Target, a GST C-terminal domain-containing protein from Fungi incertae sedis (possibly a single domain of it): MISSILCSSSDPEYSGRFTVPVLWDKKHSTIVNNESSEIIRMFNTVFDDVVPQTRGLTYYPEHLRPEIDSINEWIYDTVNNGVYKCGFATTQAAYEKNVVPLFKSLDRLEEILSKNEFLVANTFTEADIRLWTTIVRFDPVYHGHFKCNVKSIEKDYPNILRWARQIYQMPHVAGTFNLTHIKRHYYMSHRQVNPTQVVPYGNGPDLAHPVIKGSQ

Starting binder, a 67-residue minibinder: MEEKFEELKKKLKEFADKIEESGGKIDFEEFEELLKEFAEKAKEGGSEEEAIEYFLYMYIYILQSVQ

Here is the predicted structure of the unmutated complex.
Amino acid sequence: MISSILCSSSDPEYSGRFTVPVLWDKKHSTIVNNESSEIIRMFNTVFDDVVPQTRGLTYYPEHLRPEIDSINEWIYDTVNNGVYKCGFATTQAAYEKNVVPLFKSLDRLEEILSKNEFLVANTFTEADIRLWTTIVRFDPVYHGHFKCNVKSIEKDYPNILRWARQIYQMPHVAGTFNLTHIKRHYYMSHRQVNPTQVVPYGNGPDLAHPVIKGSQ
Amino acid sequence: MEEKFEELKKKLKEFADKIEESGGKIDFEEFEELLKEFAEKAKEGGSEEEAIEYFLYMYIYILQSVQ
């Protein structure tokens, strides 16, 4: 049984004394939290052990880890998890507490990407991969479904859009992205957010659209 | 090589479906075995570029599946 909706901040009345019944953290929010980090760590360990000739080949290179960890922290808190905090908020105050930092962080990311090809040291790293999964869902899902509607990637964030397209167009990456499945999953599995389970028609930006490198 | 990679993509999809059906539970032993199979396939490719492509595909696919 689903017992409660997650809140972005500590709330003494929000069942803080229960260890087991925080069931929503078993879904996408939990996976985005601890299990995503564990999955990433397993990838790096297994690949380095089995394919030693590619041992320097990692999206978490040692010399960049402080910067990667630093940027991941606020991206995770305000963007990756921030969209969920907006969508599952049950009060106006909780929603506004999360939607404001969300768009401040997107503005910050736009500025970074206006000067850099990728988030950290102009190098494609796990920071890009983690952010990308949220960005490609932003316009077709989070904007409407989670009320993250202040701005859109396609209309307001040209450098984020360029960056998202570059990653989508890397070999095989497009094959990881099934927009029809993604939209059905979100709009049909969150009855407390979308009780009618109607799937919106729009698809967000065309990620296959040619990229002009060096875009500002 | 593409046929072997397609088989691994299929296994990856089946694993992601299990995560979704279980409400987000991950069998880490099964996941580790799947990762080793992908890494061994990357090793068989013999090129650094192919290894990067297999690694990136798997990495992104799993991260999206746990979203």

The site was a largely helical surface of the target, where hydrophobic Ile39, Met42, Phe43, Val46, Phe47 and Ile129 lay near polar Thr133, Arg137 and Thr176. The binder covered it mainly with its second and third helices. All structures and effects were computed, and none was measured by experiment. Below, edited residues are the binder's and the residues they touch are the target's.

Trial 1 changed lysine 43 to phenylalanine in the second helix, where the lysine grazed Val50 and Val51. The variant was predicted to engage the target about as strongly as the starting binder, which remained the working design. The ring met Val51, Gln53 and Thr54, but these peripheral contacts apparently added little.

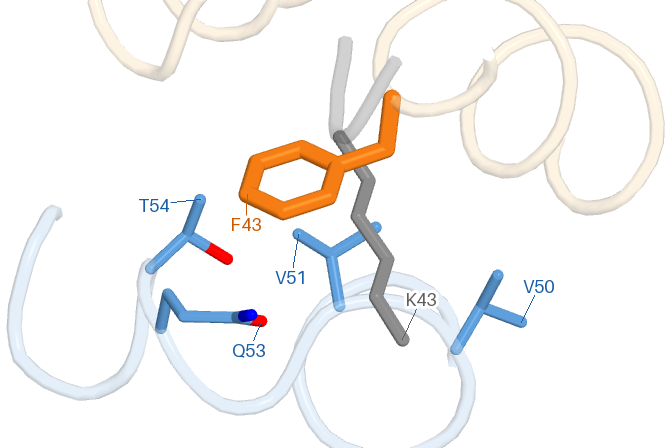
Lysine 43 to phenylalanine near target Val50, Val51, Gln53 and Thr54, with the old side chain gray, the new one orange and target residues blue. The close-ups each come from a single predicted structure, whose polar contacts are dashed; a bond that most other predictions lack is treated as absent in the text.

Trial 2 changed lysine 36 to methionine, phenylalanine 55 to glutamate and glutamine 67 to asparagine. Lys36 had brushed Val46, Phe55 had lain against Phe43, Phe47 and Tyr59, and terminal Gln67 had hydrogen-bonded to His28, Tyr84 and Thr133. The edits produced a loss in predicted binding and were dropped. Met36 reached Val46 and Val50, but Glu55 lost Phe43 and Asn67 lost His28. A charge among aromatic rings was a plausible cost, though not isolated.

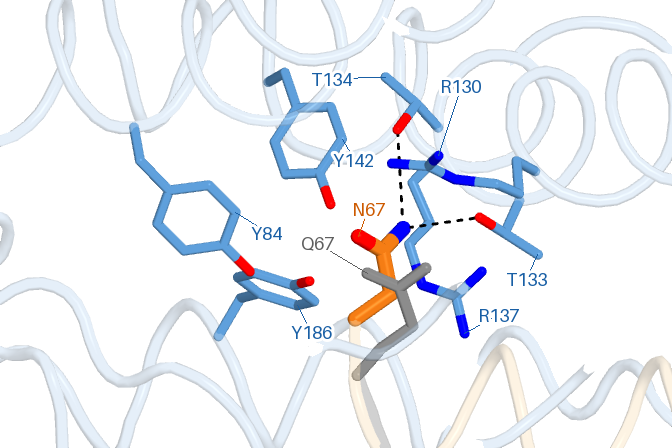
Glutamine 67 to asparagine, with target Tyr84, Thr133 and Arg137.

Trial 3 changed tyrosine 61 to methionine in the third helix, where the ring rested on Thr176. Predicted affinity rose sharply, and the variant became the working design. Methionine touched the same threonine, so local contacts did not explain the gain. The binder repositioned, bringing its Glu20 to the target's His181 and His185. Perhaps the slimmer, flexible side chain allowed a better overall fit.

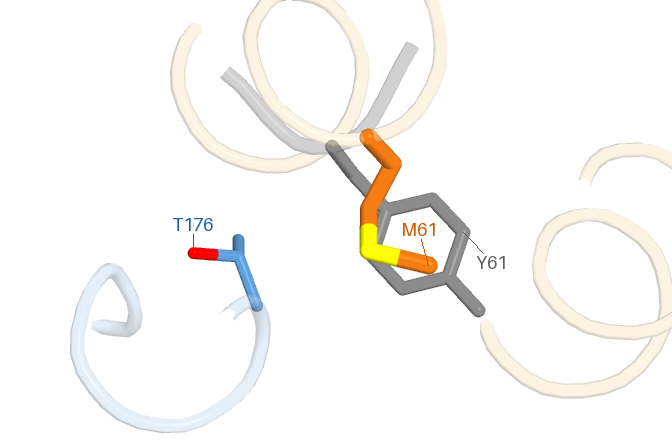
Tyrosine 61 to methionine, with target Thr176.

Trial 4 changed isoleucine 62 to tryptophan at a third-helix position touching Ile39 and Phe43. The modelled variant engaged the target far less strongly than the working design and was discarded. Tryptophan traded Phe43 for Ser36, and the binder moved, separating its Glu20 from the target's His181. The indole was probably too bulky.

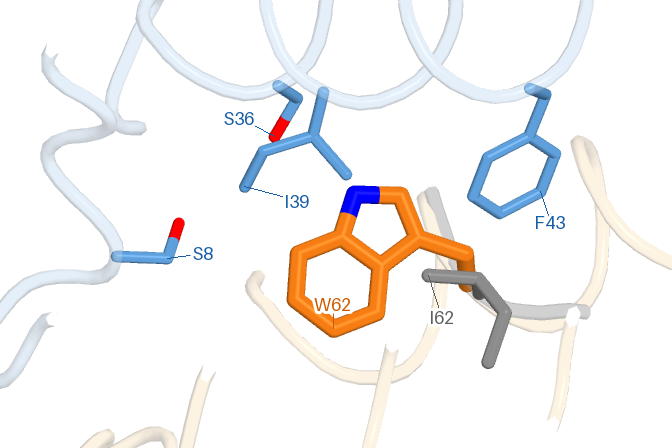
Isoleucine 62 to tryptophan, with target Ser36, Ile39 and Phe43.

Trial 5 changed leucine 56 to tryptophan. This third-helix leucine nestled among Tyr59, Phe124, Ile129, Met170 and Val173. The edit produced a large loss in computed binding and was not kept. Tryptophan hydrogen-bonded to the target's Tyr59 but lost Val173, and the displaced binder's Phe28 left the target's Glu35, Glu38 and Ile39. The pocket seemed too small for the ring.

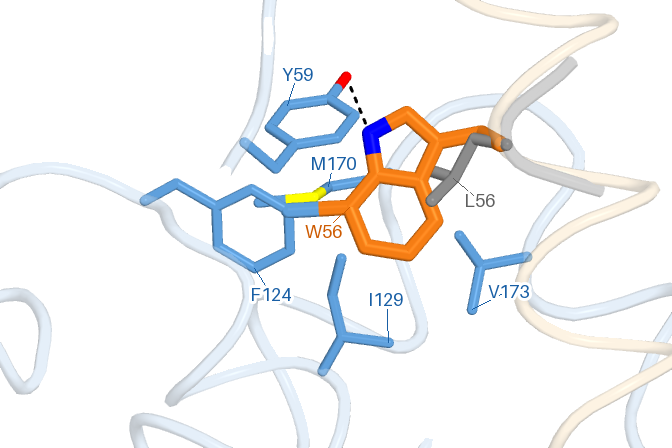
Leucine 56 to tryptophan, with target Tyr59, Phe124, Ile129, Met170 and Val173.

Trial 6 changed isoleucine 52 to glutamine, early in the third helix, where it touched Phe47 and Leu57. Predicted affinity rose, and the edit joined the working design. Glutamine kept those neighbours, reached the target's Tyr59 and hydrogen-bonded to the backbone of Leu57. Its amide likely helped by satisfying a loop backbone group, which isoleucine's side chain cannot do.

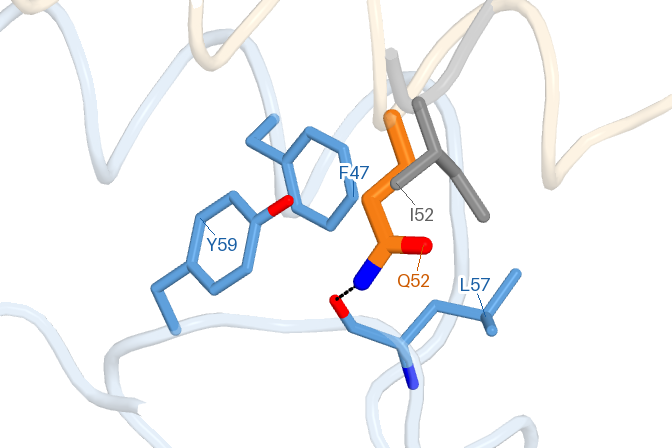
Isoleucine 52 to glutamine, with target Phe47, Leu57 and Tyr59.

Trial 7 changed glutamate 20 to arginine in the first helix. The glutamate lay against His181 and His185, hydrogen-bonding to the former. The variant was expected to engage the target less strongly than the working design, so glutamate stayed. Arginine still touched His181 but lost the hydrogen bond and His185, suggesting that these histidines preferred an acidic hydrogen-bond acceptor.

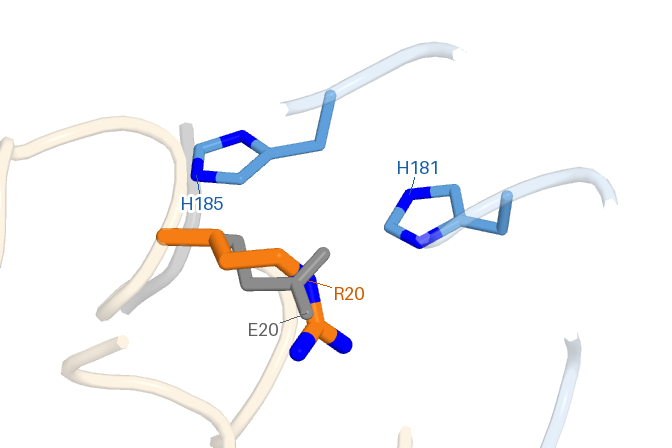
Glutamate 20 to arginine, with target His181 and His185.

Trial 8 changed alanine 42 to valine in the second helix, where the methyl group met Val50. The edit lowered modelled binding and was set aside. Valine touched Phe47 and Val51 instead, while the binder shifted and its Leu35 and Phe38 lost the target's Met42 and Val46, respectively. The branched side chain may have pushed the helix out of place.

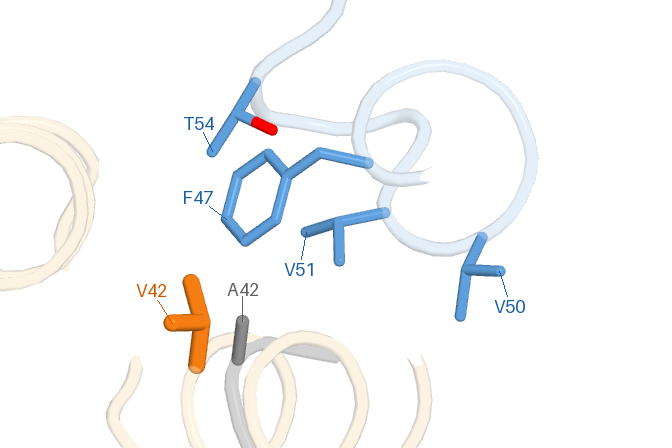
Alanine 42 to valine, with target Phe47, Val50 and Val51.

Trial 9 changed lysine 43 to aspartate. By then the lysine touched Val50 and formed a salt bridge with Asp49. Predicted affinity fell, and lysine was retained. Aspartate met Val51 and hydrogen-bonded to Gln53 as the binder moved. Losing the bridge, and bringing an acid toward Asp49, probably hurt. The neutral phenylalanine of trial 1 had had no such bridge to break.

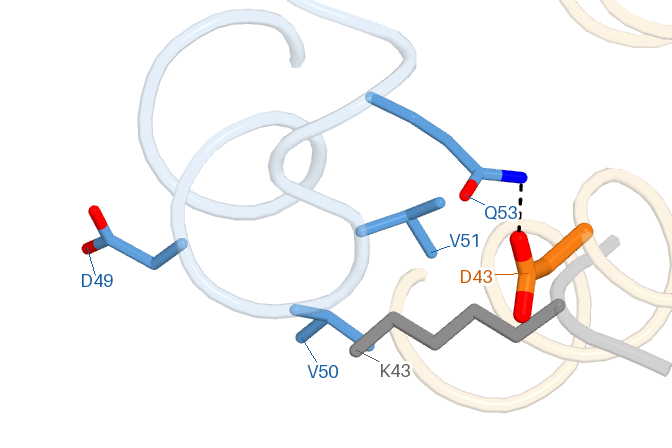
Lysine 43 to aspartate, with target Asp49, Val50, Val51 and Gln53.

Trial 10 changed isoleucine 26 to valine, phenylalanine 55 to arginine and glutamine 67 to methionine. Loop residue Ile26 had touched Ile39, Phe55 had sat against Phe43, Phe47 and Tyr59, and Gln67 had hydrogen-bonded to Tyr84, Thr133 and Thr134. The variant was predicted to bind far less strongly than the working design and was abandoned. In the shifted complex, Arg55 of the binder kept the aromatic contacts and paired with Asp48, but Val26 and Met67 scarcely reached the target. The vanished terminal hydrogen bonds may have contributed.

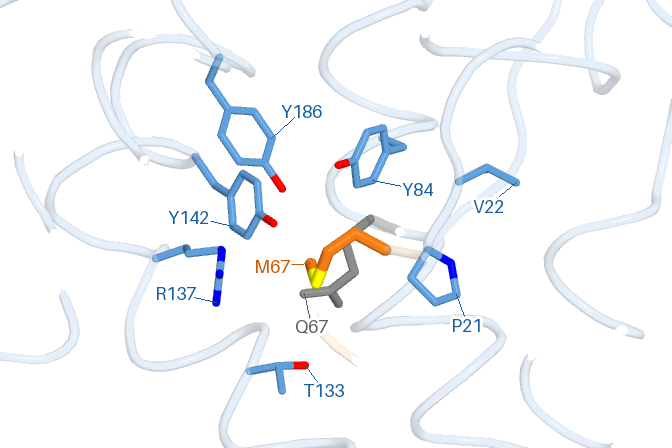
Glutamine 67 to methionine, with target Tyr84, Thr133 and Arg137.

Trial 11 changed leucine 35 to threonine in the second helix, where leucine covered Met42, Phe43 and Val46. The edit produced a loss in computed binding and was left out. Threonine no longer reached Met42, and the binder shifted. A short, polar side chain presumably covered this hydrophobic patch poorly.

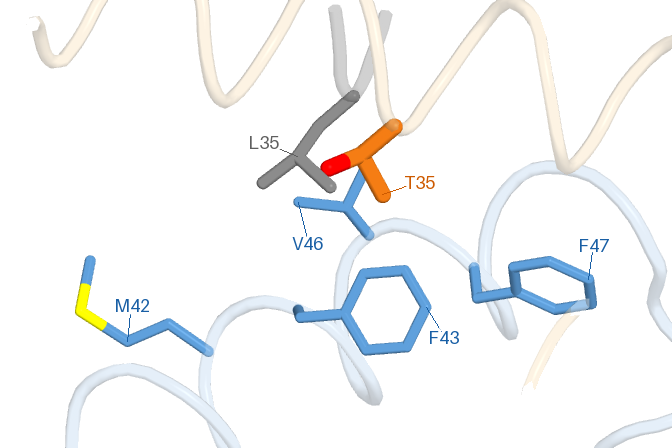
Leucine 35 to threonine, with target Met42, Phe43 and Val46.

Trial 12 changed glutamine 52 to isoleucine, tyrosine 59 to leucine and methionine 61 to tyrosine. Gln52 had bonded to the Leu57 backbone and Met61 had touched Thr176, while the binder's Tyr59 had met Ile40, Phe43 and Ile129 and hydrogen-bonded to Glu126. Predicted affinity fell steeply, and the working design stood. The binder moved, Ile52 lost the backbone bond, and Leu59 lost Ile129 and Glu126. Because the trial also undid both earlier gains, the leucine could not be judged separately.

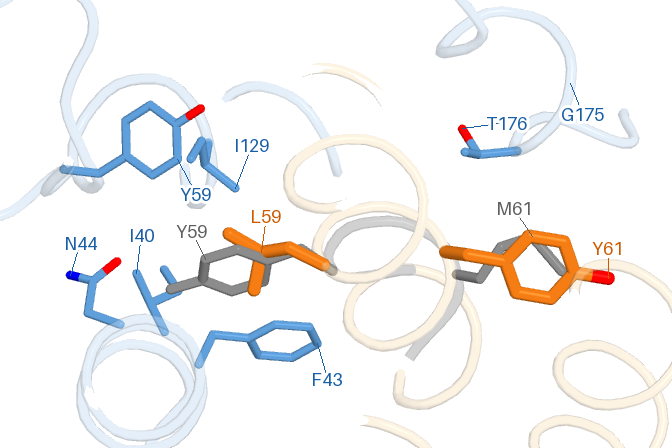
Tyrosine 59 to leucine and methionine 61 to tyrosine, with target Ile40, Phe43, Ile129 and Thr176.

Trial 13 changed phenylalanine 38 to tyrosine, alanine 39 to lysine and glutamine 64 to histidine. Phe38 had touched Val46, Ala39 had skimmed Val46, Asp49 and Val50, and Gln64 had hydrogen-bonded to Arg137 and the Thr176 backbone. The modelled variant engaged the target more strongly and became the working design. Tyr38 kept Val46, and Lys39 lay along Val46 and Val50, taking over the Asp49 salt bridge from the binder's Lys43. His64 fitted against Thr133, Arg137 and Thr176, adding hydrogen bonds to the latter pair. Either lysine or histidine could plausibly have helped, but no edit was tested alone.

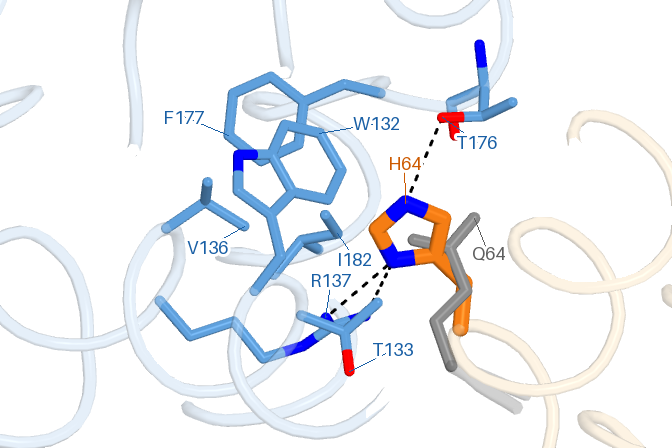
Glutamine 64 to histidine, with target Thr133, Arg137 and Thr176.

Trial 14 changed phenylalanine 55 to valine, replacing a third-helix ring that spanned Phe43, Val46, Phe47 and Tyr59. The edit reduced predicted binding and was not adopted. Valine lost Phe43 and Val46, so hydrophobicity without sufficient size was apparently not enough.

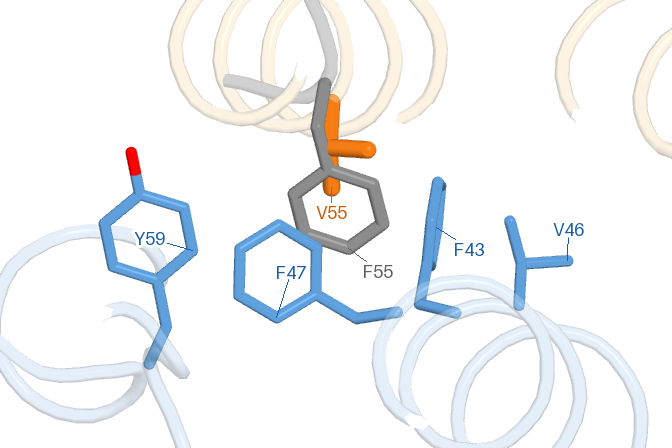
Phenylalanine 55 to valine, with target Phe43, Val46, Phe47 and Tyr59.

Trial 15 changed leucine 35 to glutamate, glutamate 49 to serine and leucine 63 to methionine. Leu35 had covered Met42, Phe43 and Val46, Glu49 had formed a salt bridge with Arg55, and Leu63 had touched Ile129. Computed affinity fell, and the edits were dropped. The binder's Glu35 kept only Val46 and approached the like-charged Asp49, Ser49 made no lasting contact, and Met63 moved to Ile40, Arg130 and Thr133. Poorer packing and charge pairing may both have mattered.

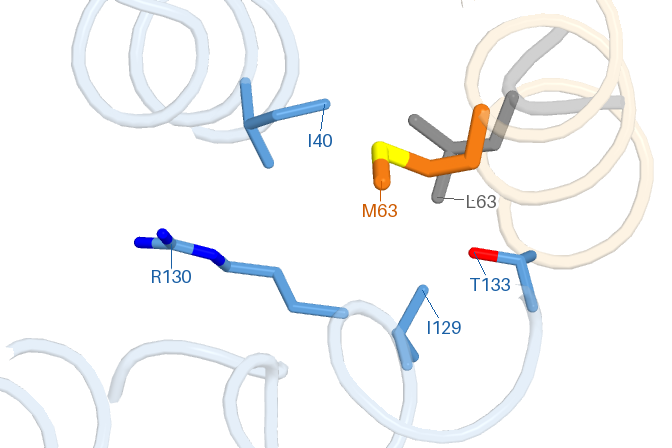
Leucine 63 to methionine, with target Ile40, Ile129, Arg130 and Thr133.

Trial 16 changed leucine 35 to tyrosine, histidine 64 to serine and valine 66 to glutamine. Leu35 had occupied the Met42, Phe43 and Val46 patch, His64 had engaged Thr133, Arg137 and Thr176, and Val66 had lacked a persistent partner. The variant was predicted to bind far less strongly than the working design and was discarded. The binder shifted, neither Tyr35 nor Gln66 held a contact, and Ser64 kept only a hydrogen bond to Arg137. Weakening two separate anchors at once was a likely cause.

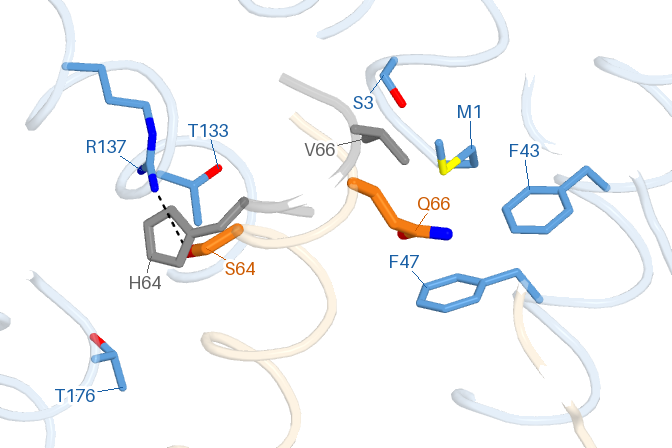
Histidine 64 to serine and valine 66 to glutamine, with target Thr133, Arg137 and Thr176 among the residues drawn.

Trial 17 changed phenylalanine 31 to tryptophan, glutamate 48 to asparagine and methionine 58 to valine. Phe31 had lain on Ile39, Met42 and Phe43, Glu48 had touched Val51 and paired with Arg55, and Met58 had met Phe43. The edits produced a large loss in predicted binding and were not kept. Trp31 added Leu23 and Val58 kept Phe43, but Asn48 lost the salt bridge, and the binder's Phe28 left the target's Glu35, Glu38 and Met42. Crowding and lost charge pairing were possible causes that could not be separated.

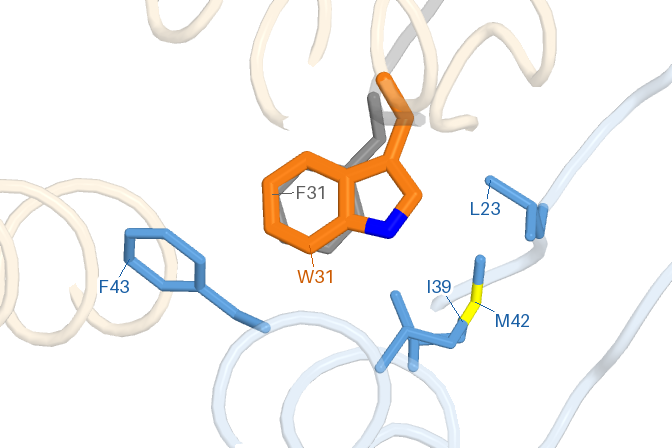
Phenylalanine 31 to tryptophan, with target Leu23, Ile39, Met42 and Phe43.

The best design came from trial 13 and carried Tyr38, Lys39, Gln52, Met61 and His64. It was predicted to bind far better than the starting binder, with a confidently modelled interface.

Final binder: MEEKFEELKKKLKEFADKIEESGGKIDFEEFEELLKEYKEKAKEGGSEEEAQEYFLYMYIMILHSVQ

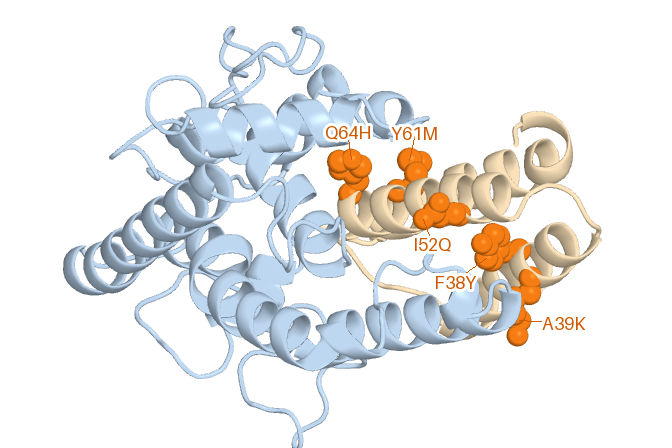
The final complex, with the target pale blue, the binder pale orange and side chains that differ from the start as orange spheres.

For this target, the predictions favored a closely fitted hydrophobic core. Binder Phe28, Phe31, Leu35, Phe55 and Ile62 covered the target's stretch from Ile39 to Phe47, and binder Leu56 filled the pocket by the target's Phe124 and Ile129. Size mattered in both directions: tryptophan at 56 or 62 and valine at 42 appeared too large, while valine at 55 and threonine at 35 appeared too small. Methionine was much preferred to tyrosine at 61.

Around that core, the predictions favored polar groups with specific partners: binder Gln52 at the target's Leu57 backbone, and binder Glu20 at its His181 and His185. With support only from combined edits, they also favored binder Lys39 facing the target's Asp49, Glu48 and Glu49 facing its Arg55, and His64 and Gln67 hydrogen-bonding around its Thr133 and Arg137. Variants that put charges in the core or acids near the target's Asp49 were disfavored, and new local contacts did not make up for unseating the helices.